# Tuning a minibinder against Campylobacter phosphoribosylglycinamide formyltransferase 1

The target is phosphoribosylglycinamide formyltransferase 1 from Campylobacter, an enzyme of purine biosynthesis. Its binding site combines helical surfaces with neighbouring loops, and the starting design is a 75-residue minibinder.

Target sequence: MTYSHIYIIGTGKVTKECQKIASDFFKQEVIFAKNIENLDDFCKNLKNCLIISANNSYIFKKECVQNNTIINYHNALLPFHKGCNARIWSIWENDKKTGITWHMVEESIDTGAILTQKEIKLDDNFTALSLLDTQHKLAIASFKEALKNLENKIFKIQTFGGGVSQKIGFAK

Starting binder: DEALADAVAWERRATAKLKAYARAKGGPDGDARPPDGPKSGLEKRLERNPGDKELKRLLDETATEFKRKVEELER

In silico complex, binder last:
Amino acid sequence: MTYSHIYIIGTGKVTKECQKIASDFFKQEVIFAKNIENLDDFCKNLKNCLIISANNSYIFKKECVQNNTIINYHNALLPFHKGCNARIWSIWENDKKTGITWHMVEESIDTGAILTQKEIKLDDNFTALSLLDTQHKLAIASFKEALKNLENKIFKIQTFGGGVSQKIGFAK
Amino acid sequence: DEALADAVAWERRATAKLKAYARAKGGPDGDARPPDGPKSGLEKRLERNPGDKELKRLLDETATEFKRKVEELER
């Protein structure tokens, strides 16, 4: 599928590195959206775009989700710990593991099909900052896999009770 | 790598300072986590008693430095 434009939204190194990876993958310019405070205005009339949401907390509006393909990095293992602050919830609840997820964006927060996940086994040496660093490195390292799965329509559908089932899509 | 070691060392010291404050006020250690997520017990205490200038200063300093450490790690 050819997108009208490819945008990336977010801050920091994870966003910059994912921009480079996506540009190489699609052989197409990936446009970095710099002003997060104007994202509603930026997004409101986009159609037939790929939007990569890497390191940001912006919640896309229904119309943007319906008219575009949106993928997001989430710093937890979906469907567990949906929503904001998933990283700190894992540490706070004394979980044995956490991870990162690249997923499709749907109208409900963090309910879209999973493109890839990577686990992190938590131990007593993690702090909030060291876990953040590890999660960002894994997000970068797994992003090309997420793009391959997006292109090939290979999805894992989130299910009730935290289970995931793989579904292969053929919409080309 | 040196930036991560510095950030972790700072985070551990800041957490210890918050724990000392929480213990002095009779609170659990869990109240004393650095800001990055849901409000901590110390943040909720400040909302209920906004006149506690020592607590406000401590939380503001910690939050400011935590954000700076995140920015350094993301460079």
């Amino acid at each position: 599928m050819t997108y009208s434009h490819i945008y990336i939204i977010g801050t920091g190194k994870v966003t910059k590195e994912c921009q480079k990876i996506a540009s190489d993958f699609f052989k197409q310019e990936v446009i970095f959206a710099k002003n997060i405070e104007n994202l509603d205005d930026f997004c409101k009339n986009l159609k037939n775009c790929l939007i990569i949401s890497a390191n940001n907390s912006y919640i896309f509006k229904k119309e943007c989700v319906q008219n575009n393909t949106i993928i997001n990095y989430h710093n937890a293992l979906l469907p567990f710990h949906k929503g904001c602050n998933a990283r700190i919830w894992s540490i706070w609840e004394n979980d044995k593991k956490t991870g990162i997820t690249w997923h499709m964006v749907e109208e409900s927060i963090d309910t879209g099909a999973i493109l890839t996940q990577k686990e992190i086994k938590l131990d007593d040496n993690f702090t909030a900052l060291s876990l953040l660093d590890t999660q960002h490195k894994l997000a970068i390292a797994s992003f090309k896999e997420a793009l391959k799965n997006l292109e090939n329509k290979i999805f894992k559908i989130q299910t009730f009770g935290g289970g995931v089932s793989q579904k292969i899509g053929f919409a080309k | 790598d040196e930036a991560l070691a510095d950030a972790v060392a700072w985070e551990r010291r800041a957490t210890a300072k918050l724990k000392a404050y929480a213990r002095a006020k009779g609170g659990p250690d869990g109240d004393a986590r650095p800001p990055d997520g849901p409000k901590s017990g110390l943040e909720k205490r400040l909302e209920r008693n906004p006149g506690d200038k020592e607590l406000k200063r401590l939380l503001d300093e910690t939050a400011t430095e935590f954000k700076r450490k995140v920015e350094e790690l993301e460079r």

The binder's first and third helices meet the target between Asn125 and His136, while a binder loop reaches the stretch from Asn85 to Trp92. All structures and outcomes here are computed predictions, not measurements. Each mutant is built on, and compared with, the best design so far, called the incumbent.

## 1. E11Q and D36Q

Together, E11Q and D36Q make predicted binding much weaker. In the starting design, binder Glu11 hydrogen-bonds to the target's Thr127 and the backbone of Ala128 and Leu129, while binder Asp36 forms a salt bridge with target Arg87. Both mutations swap a carboxylate for a neutral amide. The mutant cannot be placed reliably, and either loss of charge could be responsible.

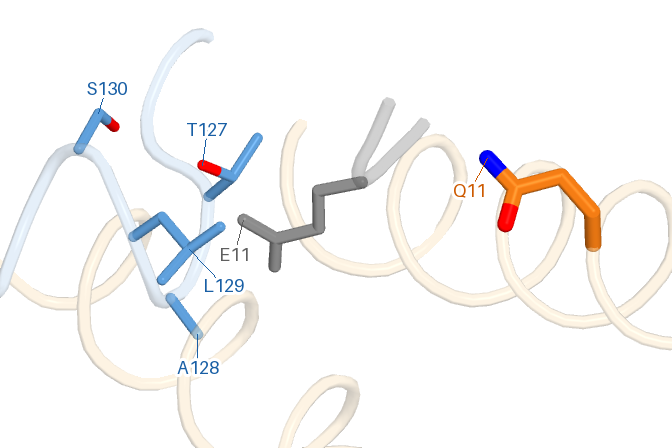
E11Q overlaid on the earlier pose beside Thr127, Ala128, Leu129 and Ser130, with the old side chain gray, the new one orange and target residues blue. Dashes in these pictures mark polar contacts in a single prediction; the discussion ignores those that don't recur across predictions.

## 2. W10S, D36E and L73F

The combination of W10S, D36E and L73F is predicted to be severely damaging, leaving no dependable pose. Binder Trp10 and Leu73 both rest against target Leu129 in the incumbent. Serine removes most of one hydrophobic partner, and phenylalanine enlarges the other. Glu36 keeps its charge, but its extra length may suit Arg87 less well.

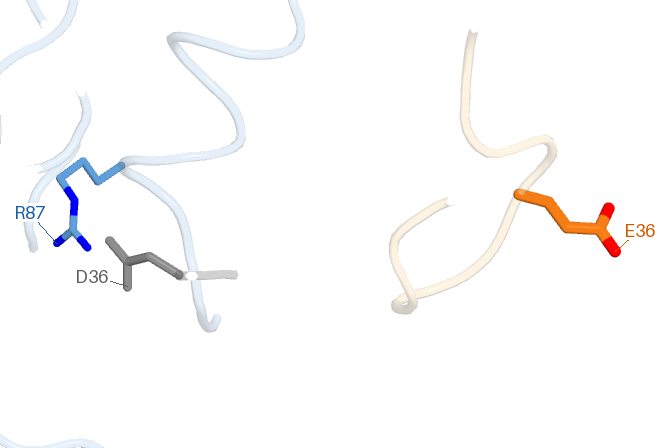
D36E overlaid on the earlier pose, with target Arg87.

## 3. L4E and G30S

With L4E and G30S, predicted binding is far weaker and the binder's placement is uncertain. Binder Leu4 lies against target Ser130 and Asp133, so glutamate would bring like charges together. Gly30 only grazes target Trp92, although serine could restrict the binder's loop.

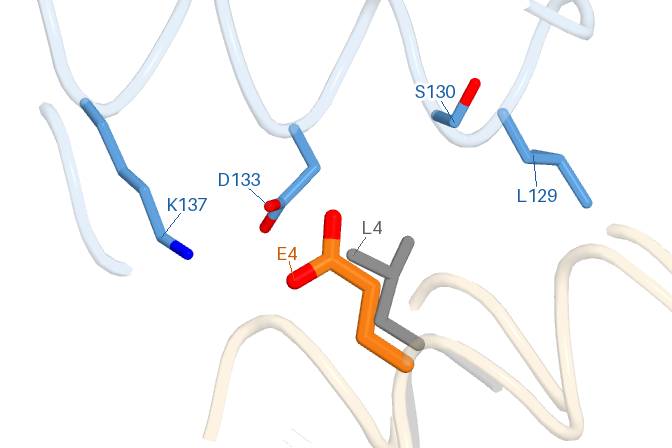
L4E overlaid on the earlier pose near target Leu129, Ser130, Asp133 and Lys137.

## 4. A24S and P38I

Introducing A24S and P38I gives weaker predicted binding. Binder position 24 has no lasting target contact either way. In the loop, Pro38 sits against target Asn85 and Trp89, whereas Ile38 meets Trp92 instead. The pose shifts, and binder Ala7 comes against target Leu129. Proline's ring may help hold the loop in place, a job that hydrophobicity alone would not do.

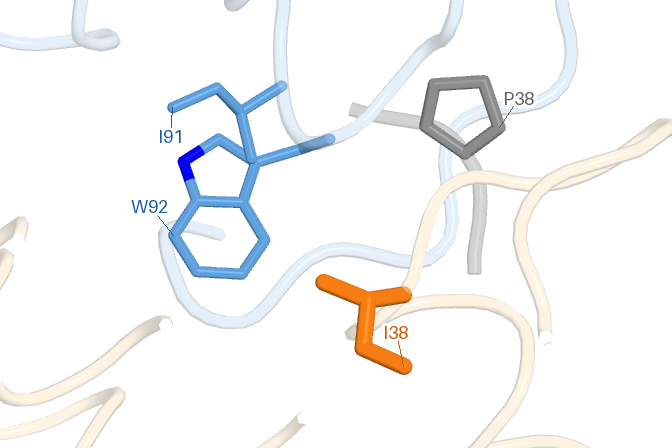
P38I near target Ile91 and Trp92, with the old binder overlaid on the new pose.

## 5. L4E, G37L and L73F

Predicted binding is much weaker with L4E, G37L and L73F, and no reliable pose emerges. The acid near target Asp133 and the larger ring near Leu129 both recur, so both are suspect, though neither is isolated. Leucine also adds bulk where binder Gly37 just brushes target Asn85 and Ile88.

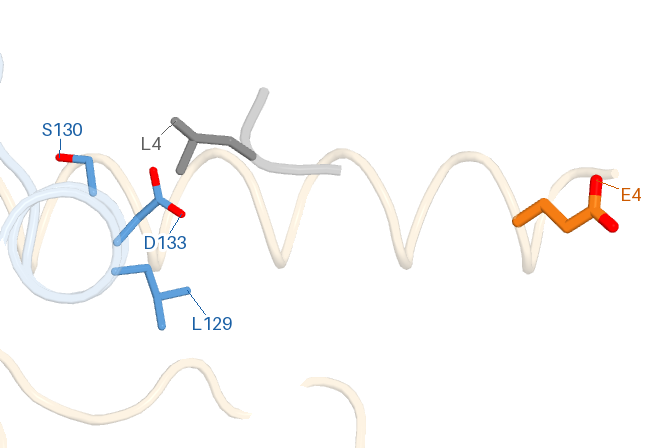
L4E overlaid on the earlier pose beside target Leu129, Ser130 and Asp133.

## 6. F66Y and L73V

The pair F66Y and L73V is predicted to be advantageous, and this mutant becomes the incumbent. Both positions are in the binder's third helix. Phe66 lies against target Ala128 and Leu129; tyrosine keeps the Leu129 contact and adds a hydrogen bond to Arg87, which phenylalanine's side chain cannot make. The smaller Val73 trades Leu129 for Leu132 and Asp133.

Elsewhere, binder Leu4 loses target Ser130, and binder Trp10 loses Leu129. The new hydrogen bond and the repacking plausibly outweigh these losses, but their shares cannot be separated.

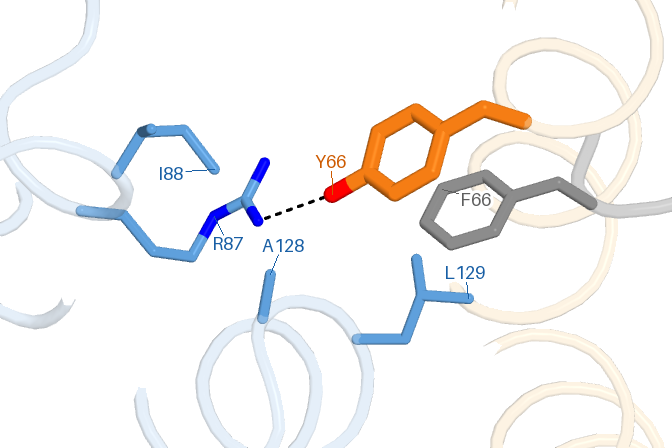
F66Y among target Arg87, Ile88, Ala128 and Leu129.

## 7. P34L and E74Q

Adding P34L and E74Q makes predicted binding stronger, and both are carried forward. Binder Leu34 now skims target Trp92, where proline had no lasting contact. Gln74 retains glutamate's backbone hydrogen bond with target Lys13, its hydrogen bond to Asn55 and its packing against His136. It gives up the incumbent's hydrogen bond to His136 and contact with Leu132.

In the binder loop, Asp36 gains contact with target Ile88 and Pro38 with Trp92, while in the first helix Arg12 stops packing against Thr127. Since position 74 only loses contacts, a better-seated loop is a possible explanation.

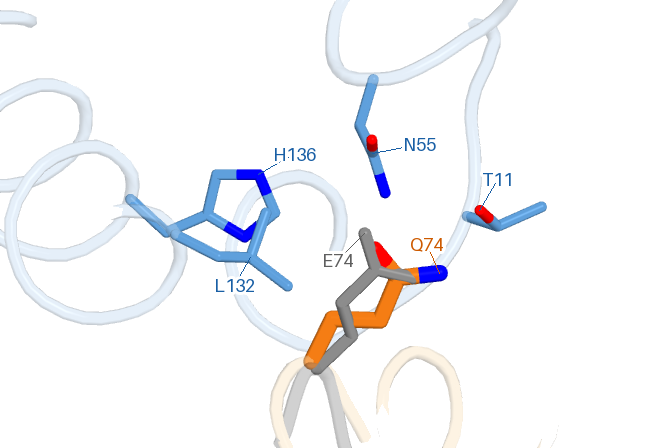
E74Q with target Thr11, Asn55, Leu132 and His136.

## 8. T15I, G27L and R75D

Predicted binding is stronger with T15I, G27L and R75D, which all pass into the new incumbent. Binder positions 15 and 27 have no persistent target contact before or after. At the binder's C-terminus, Arg75 grazes target Lys13, and Asp75 grazes both Gly12 and Lys13. An acid should suit that lysine better, but the contact is marginal.

Binder Trp10 also regains Leu129, and Arg12 packs against Thr127 again. The mutated residues' own contacts do not explain this recovery.

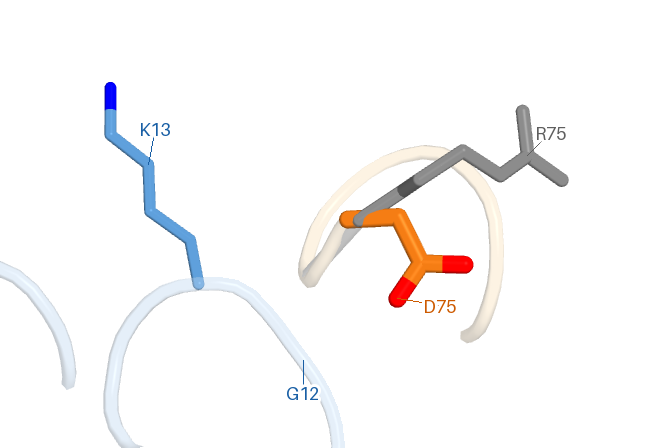
R75D beside target Gly12 and Lys13.

## 9. E11Y and K39F

Combining E11Y and K39F is predicted to be highly damaging, with no trustworthy pose. Binder Glu11 sits at the start of a target helix, where exposed backbone NH groups typically welcome a carboxylate. A bulky, neutral tyrosine is unlikely to reproduce that arrangement. Binder Lys39 makes only glancing contact with target Trp92, and the effect of phenylalanine there is unresolved.

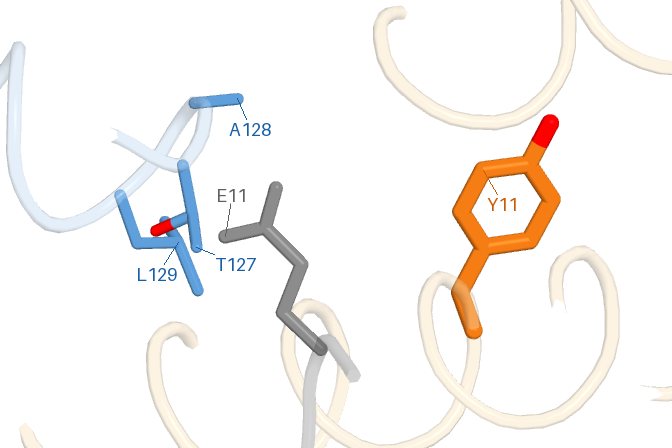
E11Y overlaid on the earlier pose at target Thr127, Ala128 and Leu129.

## 10. V8M, R33W and P38M

The mutant carrying V8M, R33W and P38M has far weaker predicted binding. Binder Met8 keeps valine's contact with target Ser130 and adds Thr127. Trp33 lies against target Ile88 and Trp92 but loses arginine's hydrogen bond to the Trp92 backbone. Binder Pro38 nestles among Asn85, Ile88, Trp89 and Trp92, whereas Met38 merely brushes Asn85.

The pose shifts, parting binder Trp10 from Leu129 and binder Ser40 from Trp92. Binder Asp36 recovers its salt bridge with Arg87, which apparently cannot offset the lost fit.

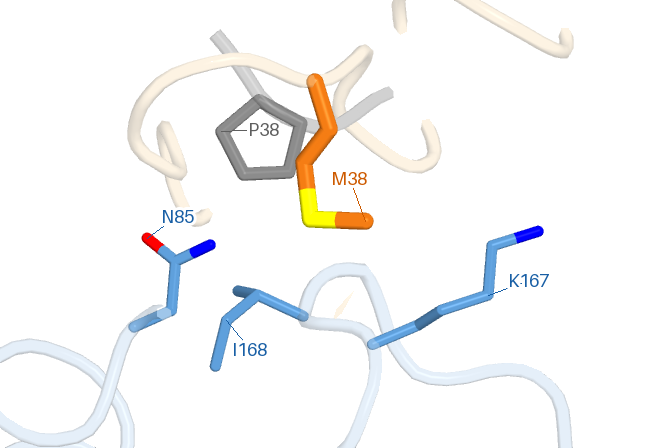
P38M near target Asn85, Lys167 and Ile168, with the old binder overlaid on the new pose.

## 11. E11H and R12Q

E11H with R12Q leaves predicted binding much weaker and the pose undetermined. Histidine lacks the negative charge that binder Glu11 presents to the target backbone. Next door, binder Arg12 hydrogen-bonds to the backbone of target Asn125 and lies along Thr127, and the shorter glutamine may not reach as far.

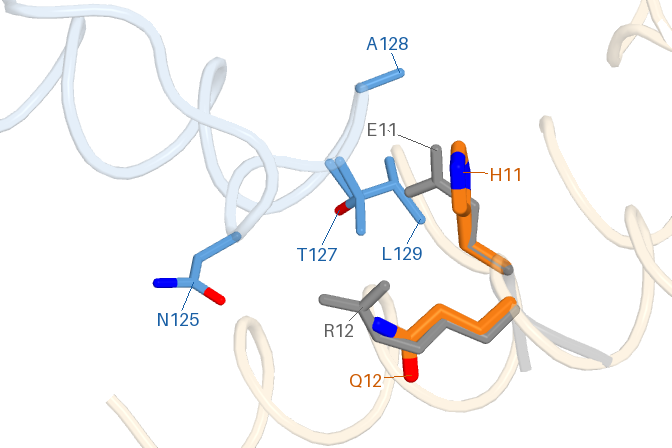
E11H and R12Q overlaid on the earlier pose by target Asn125, Thr127, Ala128 and Leu129.

## 12. P38M and V70L

Pairing P38M with V70L is predicted to be very damaging, and the complex is not modelled with confidence. Flexible methionine again replaces the binder's proline in the patch around target Trp89, consistent with a need for that compact ring. Leucine could also crowd target Leu132, where binder Val70 already fits.

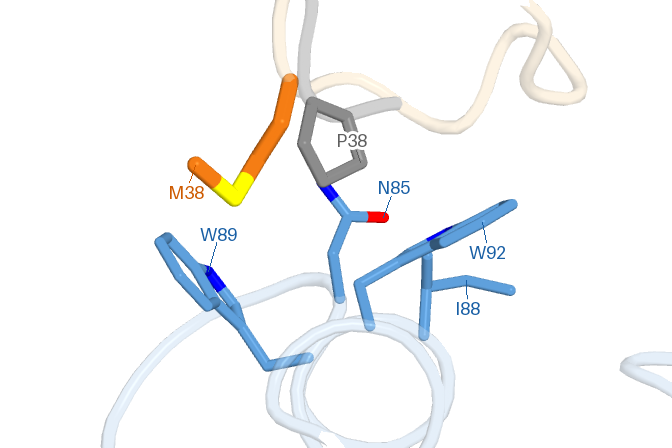
P38M with target Asn85, Ile88, Trp89 and Trp92.

## 13. V8E and S40P

Predicted binding becomes much weaker with V8E and S40P, and no convincing pose is found. Binder Val8 rests on target Ser130, where glutamate would introduce a charge that may be partly buried. Binder Ser40 lies against target Trp92, and proline could distort the loop there.

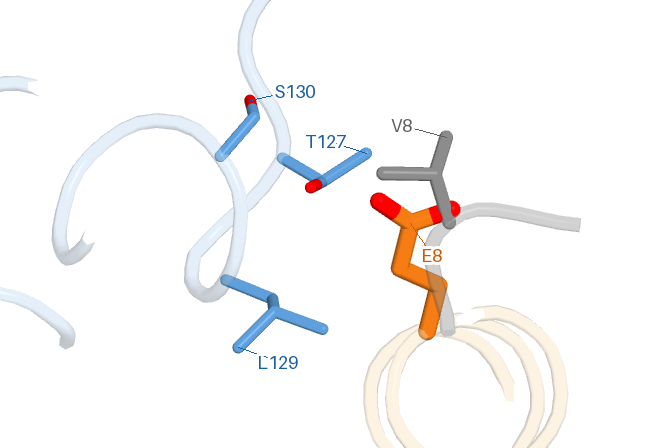
V8E near target Thr127, Leu129 and Ser130.

## 14. E11W and R12Q

E11W together with R12Q is predicted to be severely damaging, again without a reliable pose. Tryptophan's side chain is large and cannot accept the target's backbone hydrogen bonds as binder Glu11 does. Gln12 may also forfeit the bond to target Asn125. Glutamine, tyrosine, histidine and tryptophan at position 11 all accompany large predicted losses, although always alongside another mutation.

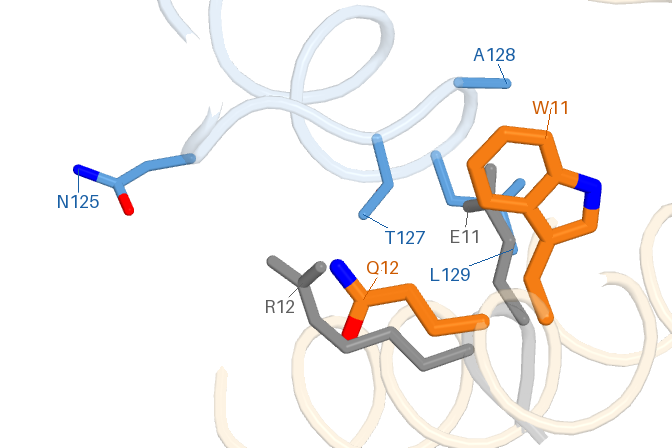
E11W and R12Q overlaid on the earlier pose at target Asn125, Thr127, Ala128 and Leu129.

## 15. R12K and K69I

With R12K and K69I, predicted binding is far weaker and the placement is unreliable. Lysine keeps binder Arg12's charge but lacks its reach and guanidinium group, which may matter at the target's Asn125 backbone. Binder Lys69 lies against target Leu129, and the shorter, branched isoleucine may cover it poorly.

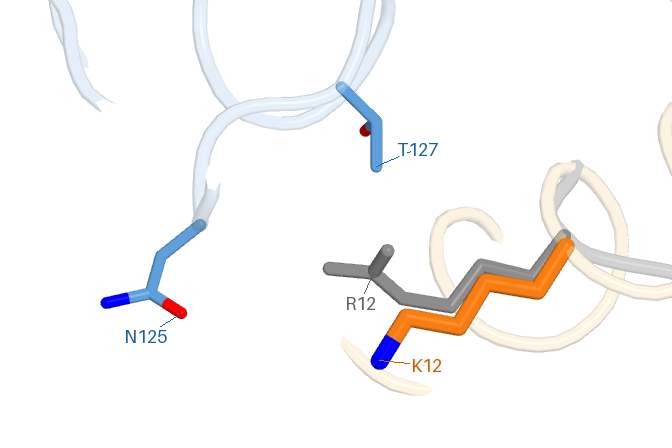
R12K overlaid on the earlier pose beside target Asn125 and Thr127.

## What this target wants from a binder

The best design is mutant 8, carrying T15I, G27L, P34L, F66Y, L73V, E74Q and R75D. Its interface is modelled with confidence, and its predicted binding is much stronger than the starting design's.

Final binder: DEALADAVAWERRAIAKLKAYARAKGLPDGDARLPDGPKSGLEKRLERNPGDKELKRLLDETATEYKRKVEEVQD

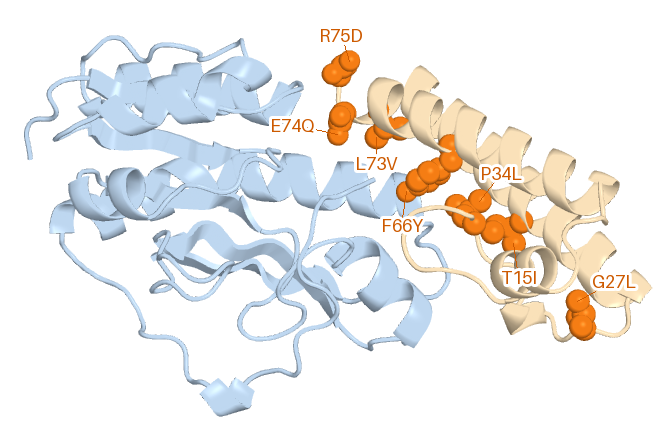
The final complex, with the target pale blue, the binder pale orange and side chains that differ from the start as orange spheres.

Because the mutations come in groups, preferences at single positions are inferences. In the binder's first helix, the predictions favor the Glu11 carboxylate at target Thr127 to Leu129, and Arg12 reaching the Asn125 backbone. They also favor nonpolar Leu4, Val8 and Trp10 against target Asp133, Ser130 and Leu129, respectively.

In the binder loop, they favor a compact Pro38 among target Asn85, Ile88, Trp89 and Trp92, with Arg33 and Ser40 at Trp92 and Asp36 at Ile88. In the third helix, they favor Tyr66 bonding to target Arg87, Lys69 along Leu129, and small valines at 70 and 73 against Leu132. Polar Gln74 secures the end of that helix at target Lys13, Asn55 and His136.

The predictions argue against replacing the binder's Glu11, Arg12 or Pro38, placing acids at positions 4 or 8, or adding bulk at 70 or 73.